# Nanobody substitutions against UPF0102 protein AKN88_09370

The target is UPF0102 protein AKN88_09370 from *Thiopseudomonas alkaliphila*.

Target sequence: MQPPNTRQLGQHYEVLAAQYLQRAGLALLQTNWSCRYGEIDLICGQDNLLIFVEVRFRRHHQWGGALESITALKQQKLTRSAQAFLQQHPHYQHLACRFDAVFISKMPDNSLDFNWIENAFGV

Starting nanobody, numbered sequentially rather than by an antibody scheme: QVQLQESGGGLVQAGGSLRLSCAASGSIGDIAGMGWYRQAPGKQRELVAVIVGDIIAYADSVKGRFTISRDNAKNTVYLQMDSLRPEDTAVYYCNATIYDGKYYEYWGQGTQVTVSS

Predicted structure:
């Protein structure tokens, strides 16, 4: 049985990441929001903070390089997509914004490791 | 340990319907999510539908035709498959994510669905 590739697994692990973040106290505002510049996996809120979240799944745990997998091109697309989101949702325009990442890795004991990186990149 | 048992597969004509079930048993604690994947011969396994908490997601290829639902009392997830097409032919696998201090992922053995023209 071939394992699914990262794209085919994306929605599953995005929804798991959403629940993980909700348990940590974030409010889930949107999932898989799309515009002509790209897609934002999760959009969350906390107090007066709007948080755009990139979710990545890796089949095998790695010690490093997780954050480097979010390329400069992807960061640019995420930033432009966040700007488009704010233009379409004026109610959120007064909020401070942040970009986070959640990396999910499959561990040998069949558990999932969640590594939530706040402020994964600057804008 | 958790065991997942799929049932409800079989042979059906195009345009027909099937309902799949997947019951979780064992040390099932807190089921964070359950869902369905499928794999046709020589193809990669793909997501069909998933429920995690109150969030439901479907693959684009099945939206409007398939409906996922869950019976928490029975620790069972269902996939109602309507308007079946030959391209839906695959082994359908149940997946469950269990929270017990960590998230643990489990897979069923699969149930065959064959849609004839």
């Amino acid at each position: 049985m071939q394992p699914p590739n990262t794209r085919q697994l994306g929605q599953h692990y995005e929804v798991l990441a959403a629940q993980y973040l909700q348990r940590a106290g974030l409010a889930l505002l949107q999932t898989n929001w799309s515009c002509r510049y790209g897609e934002i996996d999760l959009i969350c809120g906390q107090d007066n903070l709007l948080i755009f979240v990139e979710v990545r799944f890796r089949r095998h745990h790695q010690w490093g390089g997780a954050l480097e997998s979010i390329t400069a091109l992807k960061q640019q697309k995420l930033t432009r997509s966040a700007q488009a989101f704010l233009q379409q949702h004026p109610h959120y325009q007064h909020l401070a914004c942040r970009f986070d990442a959640v990396f999910i890795s499959k561990m040998p004991d069949n558990s999932l490791d969640f590594n939530w990186i706040e402020n994964a990149f600057g804008v | 340990q958790v065991q997942l048992q799929e049932s409800g597969g079989g042979l059906v004509q195009a345009g027909g319907s099937l309902r799949l079930s997947c019951a979780a048993s064992g040390s099932i604690g807190d089921i964070a999510g359950m869902g369905w994947y499928r794999q046709a011969p020589g193809k990669q396994r793909e997501l069909v539908a998933v429920i995690v908490g109150d969030i439901i997601a479907y693959a684009d290829s099945v939206k409007g035709r398939f409906t996922i639902s869950r019976d928490n009392a029975k620790n069972t997830v269902y996939l109602q498959m309507d308007s079946l097409r030959p391209e839906d032919t695959a082994v359908y696998y149940c997946n469950a994510t269990i929270y017990d201090g960590k998230y643990y992922e489990y897979w069923g053995q699969g149930t065959q669905v064959t849609v004839s023209s």

Every structure and outcome here is a computed prediction, and none rests on a measurement.

## Design 1: Gly53Asp + Asn95Tyr

In the starting nanobody, Gly53 in CDR2 only grazes target Gln19, and Asn95 in CDR3 hardly reaches target His12. With both substitutions, the modelled interface improves. Asp53 now lies against Gln19 and Tyr95 against His12, each forming a hydrogen bond. The larger side chains probably fill gaps along the target helix, though their contributions cannot be separated. This design becomes the template, the best so far and the basis for further substitutions and comparisons.

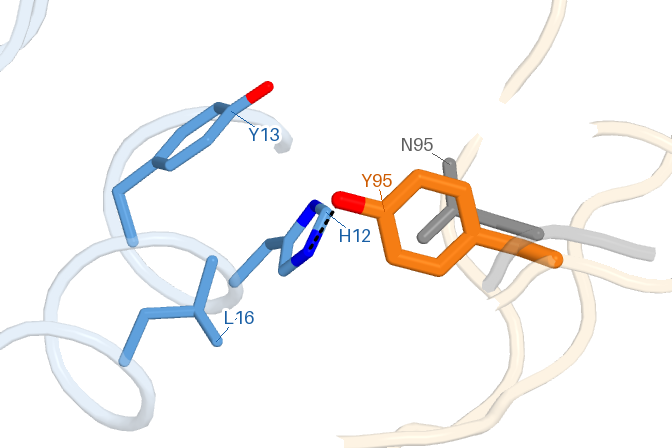
Asn95Tyr beside target His12, Tyr13 and Leu16, with the old side chain gray, the new one orange and target residues blue. Each close-up shows one of several predicted models, with close polar atoms joined by dashes; some don't hold up in repeat predictions, and the text doesn't count them.

## Design 2: Tyr103Arg

Tyr103 in CDR3 rests on target Leu112 and Phe114, pairs its backbone with Leu112 and hydrogen-bonds to Gln19. With arginine, the modelled interaction gets much weaker. No reliable binding pose emerges, so new contacts cannot be assigned. A flexible, charged side chain likely suits this hydrophobic patch poorly.

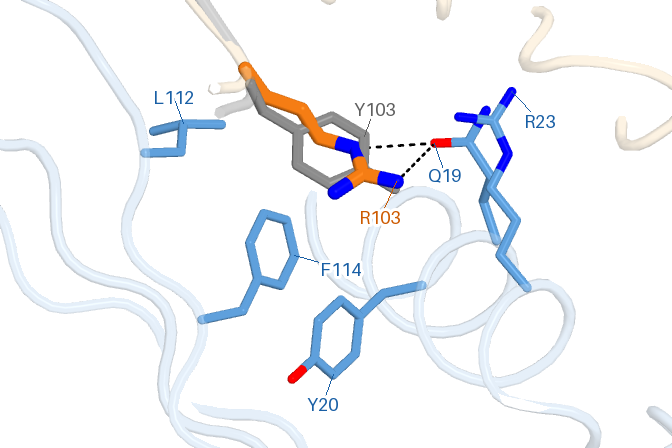
Tyr103Arg with target Gln19, Leu112 and Phe114.

## Design 3: Glu105Gln

Glu105 in CDR3 forms a salt bridge with target Lys106, hydrogen-bonds to Tyr13, pairs its backbone with Asn110 and touches Leu112. Its neutral counterpart is computed to be unfavorable. Gln105 keeps the Tyr13 and Leu112 contacts but loses the salt bridge and backbone bond. Because the two residues are so similar in shape, the missing charge is the likely cause.

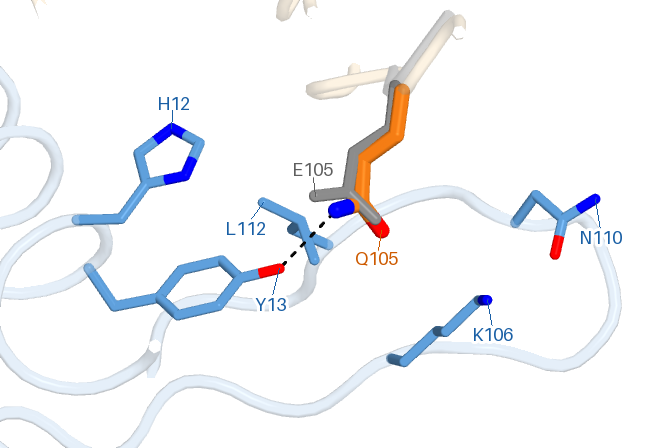
Glu105Gln among target Tyr13, Lys106, Asn110 and Leu112.

## Design 4: Tyr95Arg + Tyr103Asn

In the template, Tyr95 engages target His12, while Tyr103 spans target Gln19, Leu112 and Phe114. The modelled interface deteriorates sharply when both are replaced, and the nanobody cannot be placed with confidence. Loss of aromatic packing is a plausible reason, but either substitution could be responsible.

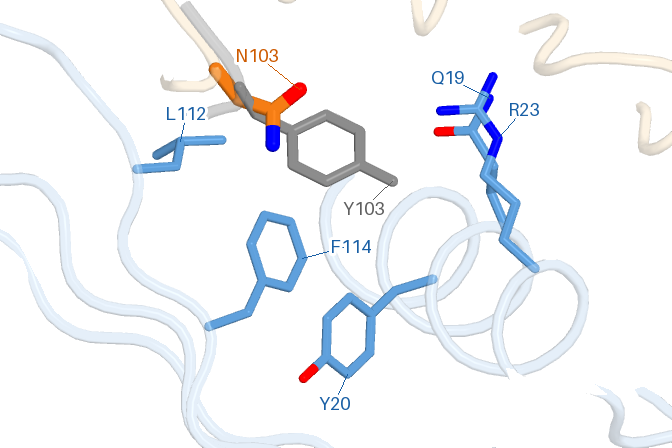
Tyr103Asn near target Gln19, Leu112 and Phe114.

## Design 5: Val50Glu

Val50 in CDR2 sits against target His12. Glutamate here is computed to be strongly unfavorable. Glu50 makes a hydrogen bond to His12, but the binder's framework Tyr37 loses both its hydrogen bond and its packing with that histidine. Partly burying a charge in this crowded spot probably costs more than the new bond returns.

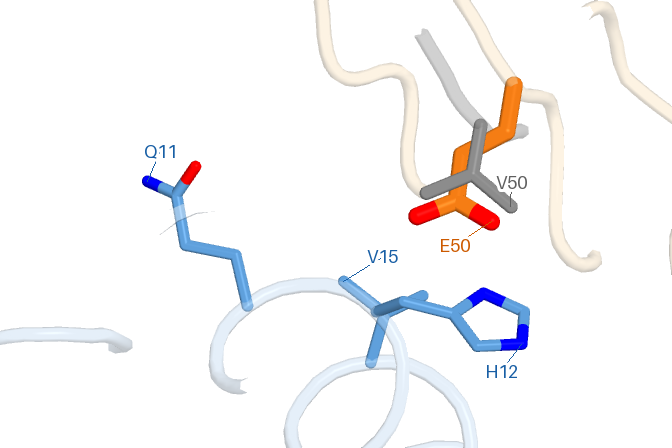
Val50Glu alongside target Gln11, His12 and Val15.

## Design 6: Tyr103Phe

This substitution removes only the hydroxyl from binder Tyr103, which contacts target Gln19, Leu112 and Phe114. The modelled interaction gets weaker. Phe103 retains the hydrophobic packing and backbone pairing and also touches target Tyr20, but the Gln19 hydrogen bond disappears and binder Tyr37 releases target His12. The ring seems sufficient to hold a pose, with the hydroxyl improving the fit.

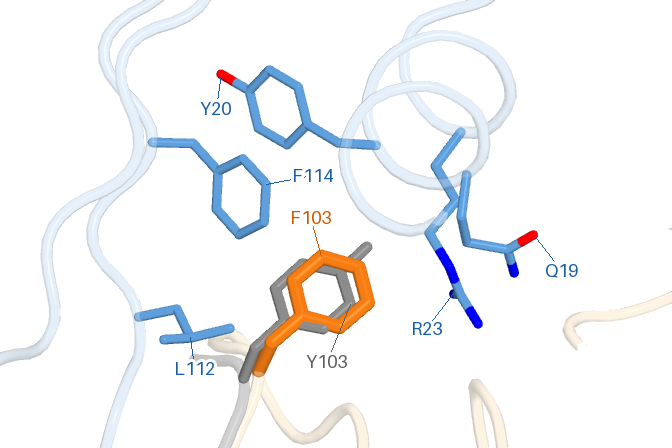
Tyr103Phe with target Gln19, Tyr20, Leu112 and Phe114.

## Design 7: Tyr95Asn + Thr97Val

Binder Tyr95, which leans on and hydrogen-bonds to target His12, reverts to asparagine, while Thr97, touching target Leu16, becomes valine. The pair is computed to be unfavorable. Val97 keeps the Leu16 contact, but Asn95 scarcely reaches His12, and binder Leu47 and Val50 lose it too. Thinner packing around the histidine is a likely explanation, although valine may contribute.

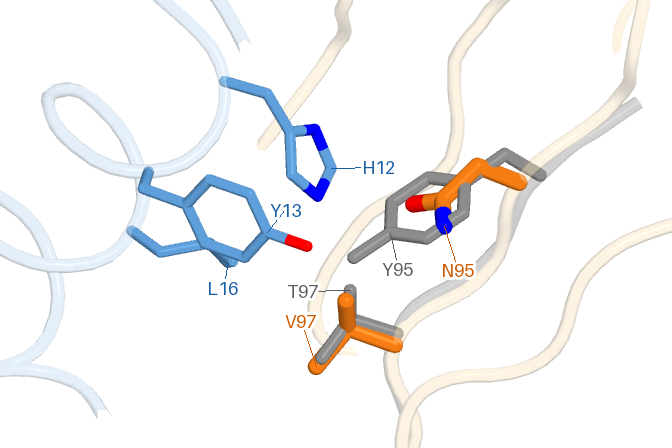
Tyr95Asn + Thr97Val beside target His12, Tyr13 and Leu16.

## Design 8: Tyr104Gly

Tyr104 in CDR3 lies against target Ser111. Without its side chain, the modelled interface deteriorates greatly. Gly104 only brushes target Asn110 and Ser111. Besides removing contact surface, glycine may loosen the loop between binder residues 103 and 105, whose backbones both pair with the target.

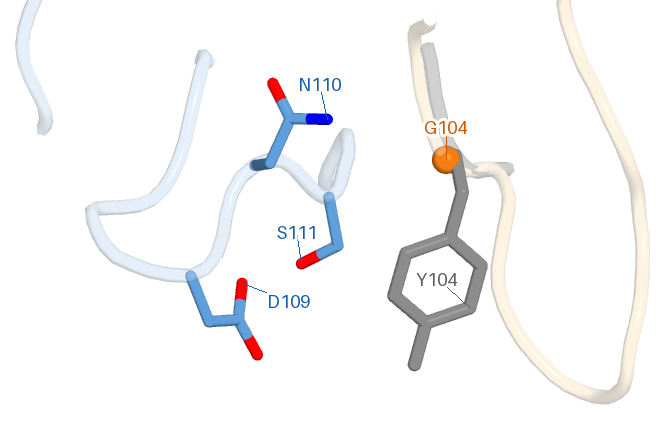
Tyr104Gly next to target Asp109, Asn110 and Ser111.

## Design 9: Val52Ala + Ile55Thr

In CDR2, Val52 touches target Val15 and Gln19, and Ile55 touches target Val15 and Leu28. Shrinking both leaves the modelled interaction essentially unchanged. Ala52 keeps the same partners, Thr55 trades Leu28 for target Ala18, and binder Asp53 gains a salt bridge to target Arg23. Gains and losses may cancel, and Design 1 remains the template.

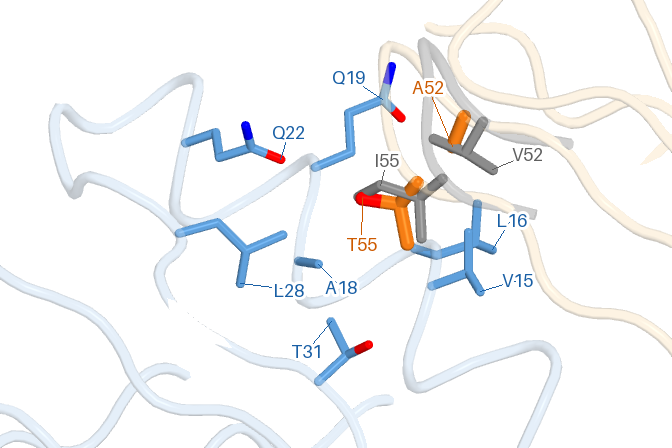
Val52Ala + Ile55Thr with target Val15, Ala18, Gln19 and Leu28.

## Design 10: Val50Leu + Tyr99Glu

Binder Val50 contacts target His12, whereas Tyr99 in CDR3 just skims target Arg23. With this pair, the modelled interaction gets weaker. Leu50 shifts to target Val15, binder Leu47 also leaves His12, and Glu99 forms no salt bridge with Arg23. Leucine may disturb the packing around His12, but its effect is not isolated.

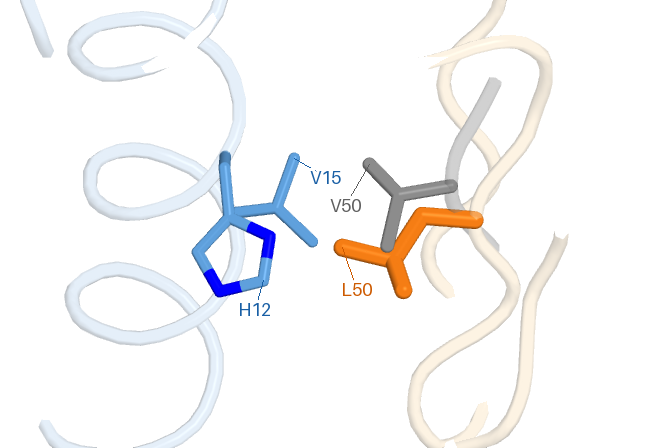
Val50Leu near target His12 and Val15.

## Design 11: Val52Ile + Glu105Lys

Binder Val52 rests on target Val15 and Gln19, and Glu105 holds target Tyr13, Lys106, Asn110 and Leu112. Together the substitutions are computed to be highly unfavorable, and the prediction yields no trustworthy pose. Repulsion between Lys105 and target Lys106 would fit the glutamine result, though a cost from isoleucine cannot be excluded.

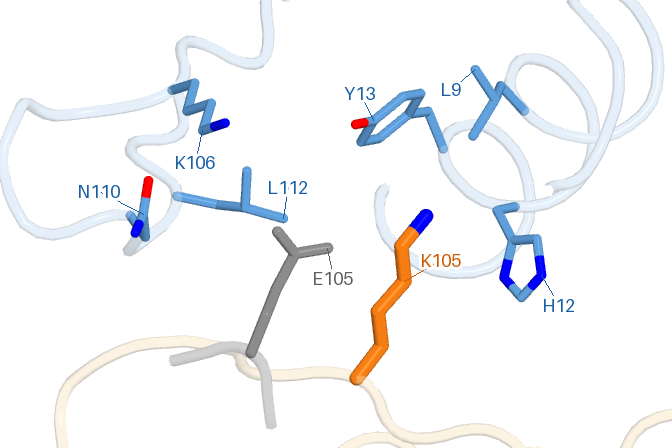
Glu105Lys among target Tyr13, Lys106, Asn110 and Leu112.

## Design 12: Ile55Leu

Binder Ile55 covers the hydrophobic pair of target Val15 and Leu28. With leucine, the modelled interaction gets stronger. Leu55 has the same partners, while binder Tyr37, Val52 and Ala57 gain contact with target Leu9, Leu16 and Gln11, respectively, and some framework contacts lapse. The different branching may let the nanobody settle better along the helix. This design is the new template.

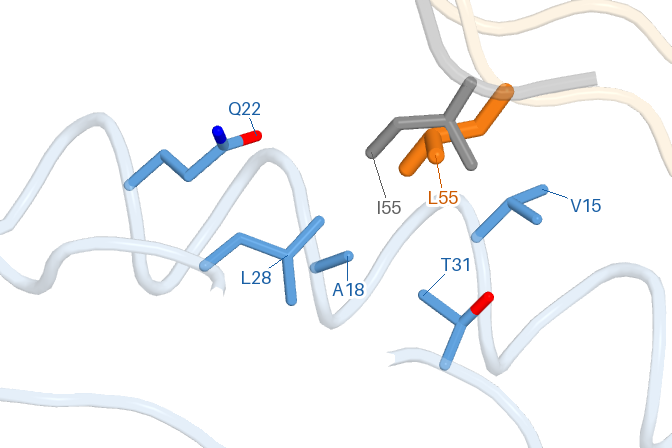
Ile55Leu beside target Val15, Ala18 and Leu28.

## Design 13: Glu105Trp

Binder Glu105 still bonds to target Tyr13, Lys106 and Asn110 and touches Leu112. Tryptophan makes the modelled interaction far weaker, leaving the binding arrangement uncertain. The indole cannot replace the salt bridge and may also be too bulky for the site.

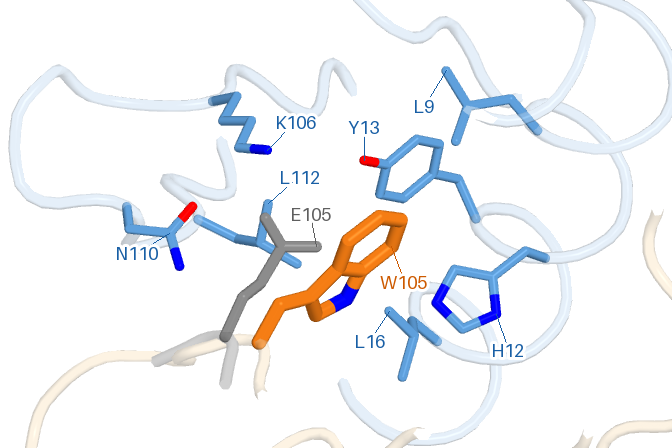
Glu105Trp with target His12, Tyr13, Lys106 and Leu112.

## Design 14: Ala32Asp + Tyr103Phe

Ala32 in CDR1 makes a backbone hydrogen bond to target Gln19, which binder Tyr103 also engages alongside Leu112 and Phe114. The modelled interface deteriorates markedly. Asp32 gains a salt bridge to target Arg23 and Phe103 packs broadly, but neither hydrogen-bonds to Gln19, and binder Leu47 and Val50 leave target His12. Those losses apparently outweigh the gains. Phenylalanine alone costs less on the earlier template, hinting that aspartate adds to the penalty.

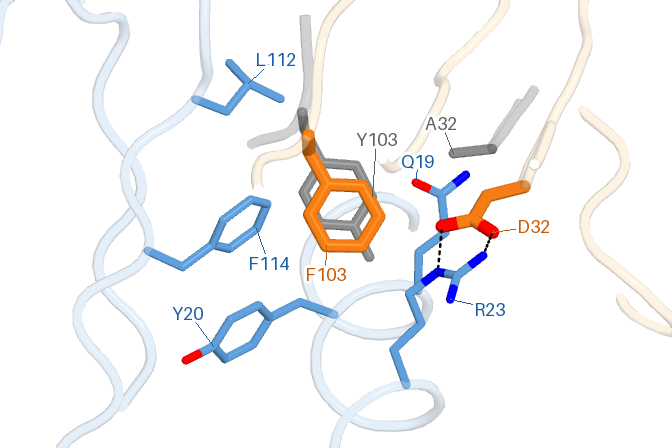
Ala32Asp + Tyr103Phe near target Gln19, Arg23, Leu112 and Phe114.

## Design 15: Asp30Glu + Thr97Ile

Asp30 in CDR1 forms a salt bridge with target Arg23, and binder Thr97 touches target Leu16. Enlarging both is computed to be very unfavorable. Both contacts survive, and Ile97 even reaches target Leu112, so the local contacts do not explain the result. The added bulk may displace the nanobody, since its Leu47 and Val50 again lose target His12.

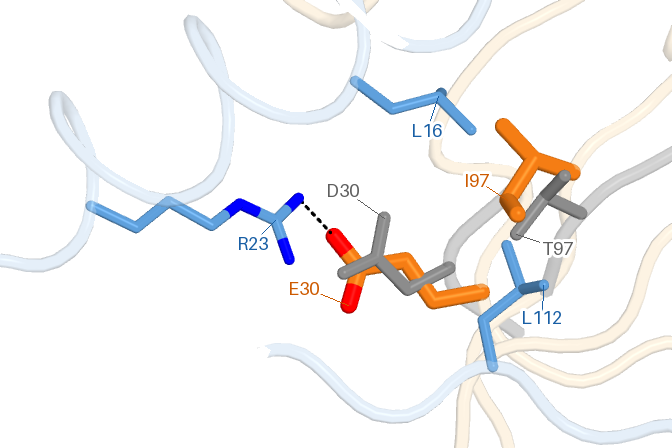
Asp30Glu + Thr97Ile with target Leu16, Arg23 and Leu112.

## Design 16: Tyr104Leu + Glu105Ile

Binder Tyr104 rests on target Ser111, next to the bonds from Glu105 to target Tyr13, Lys106 and Asn110. With aliphatic residues at both positions, the modelled interaction gets much weaker, and no dependable pose is found. Isoleucine has no polar side-chain group, which probably matters here, although losing the tyrosine may count as well.

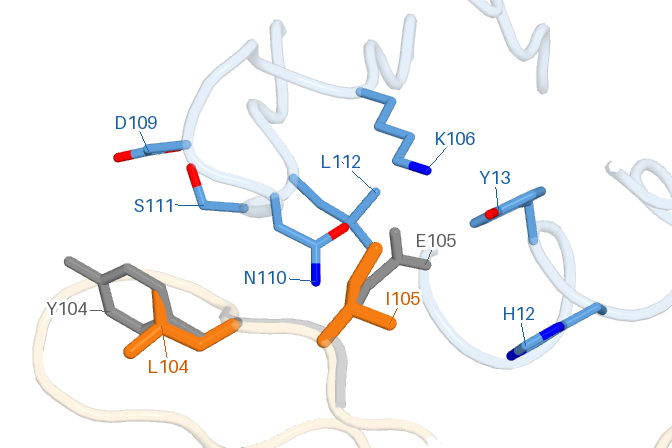
Tyr104Leu + Glu105Ile beside target Tyr13, Lys106, Asn110 and Ser111.

## Design 17: Val52Tyr + Ala59Asn

In the template's CDR2, Val52 contacts target Val15, Leu16 and Gln19, while Ala59 lies at the fringe of target Gln8. The modelled interface improves. Tyr52 keeps valine's partners and extends to target His12, adding packing and a hydrogen bond, while binder Tyr95 gives up its own bond to His12. Asn59 remains peripheral, so tyrosine is the likelier contributor, though it is not tested alone. Both substitutions enter the template.

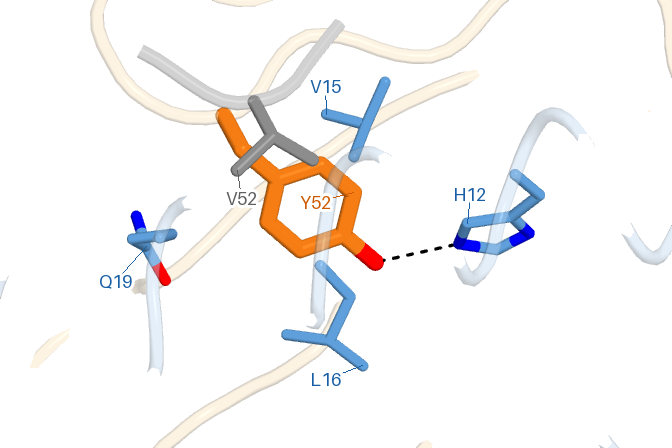
Val52Tyr alongside target His12, Val15, Leu16 and Gln19.

## Design 18: Ala32Ser + Tyr95Gln

Binder Ala32 bonds through its backbone to target Gln19, and Tyr95 still lies against target His12. This combination is computed to be unfavorable. Ser32 preserves the backbone bond, but Gln95 makes little contact with His12, and binder Glu105 loses its backbone pairing with target Asn110. The ring at 95 seems useful even without its hydrogen bond, although serine may share the cost.

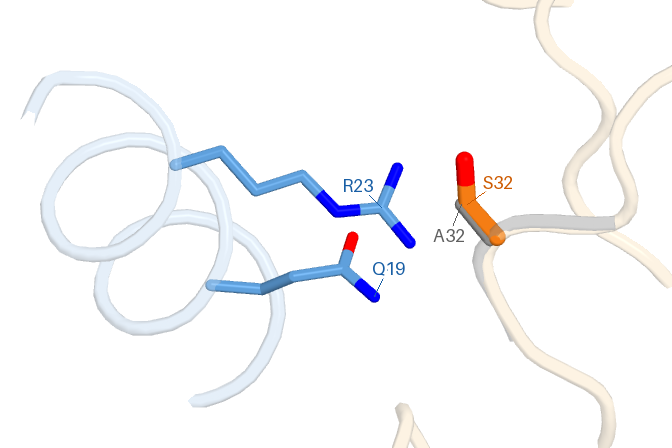
Ala32Ser near target Gln19 and Arg23.

## The resulting nanobody

Design 17 is the best overall, carrying Val52Tyr + Gly53Asp + Ile55Leu + Ala59Asn + Asn95Tyr. Its modelled interaction is much stronger than that of the starting nanobody, and its interface is predicted with confidence.

Final sequence: QVQLQESGGGLVQAGGSLRLSCAASGSIGDIAGMGWYRQAPGKQRELVAVIYDDLIAYNDSVKGRFTISRDNAKNTVYLQMDSLRPEDTAVYYCYATIYDGKYYEYWGQGTQVTVSS

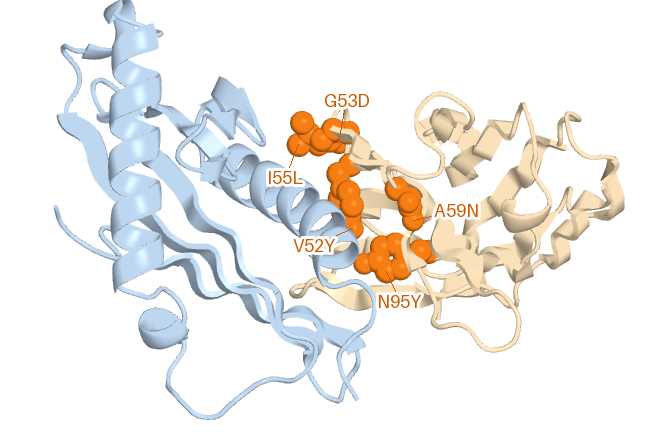
The final complex, with the target pale blue, the binder pale orange and side chains that differ from the start as orange spheres.

## What the predictions favor against this target

In CDR3, the predictions favor keeping Tyr103, Tyr104 and Glu105, which run along target residues 110 to 114. Position 103 needs an aromatic ring over target Leu112 and Phe114, preferably tyrosine. Its hydrogen bond to target Gln19 cannot be the whole reason, because the best design lacks it. Position 105 needs a negative charge facing target Lys106 and Tyr13, as every design replacing the glutamate fares worse.

Along the target helix, the predictions favor enclosing His12 with binder tyrosines at 37, 52 and 95, supported by Leu47 and Val50. Leucine at binder position 55 suits target Val15 and Leu28. At the polar edge, the best design meets target Gln19 with Asp53 and the Ala32 backbone, and target Arg23 with Asp30.

The changes to avoid are glutamate at binder position 50, glycine at 104, and loss of the ring at 103 or the charge at 105. Paired substitutions also argue, less directly, against removing the ring at 95 or enlarging 30 and 97 together. An added hydrogen bond or salt bridge brings no predicted net benefit in the designs that give up packing around target His12.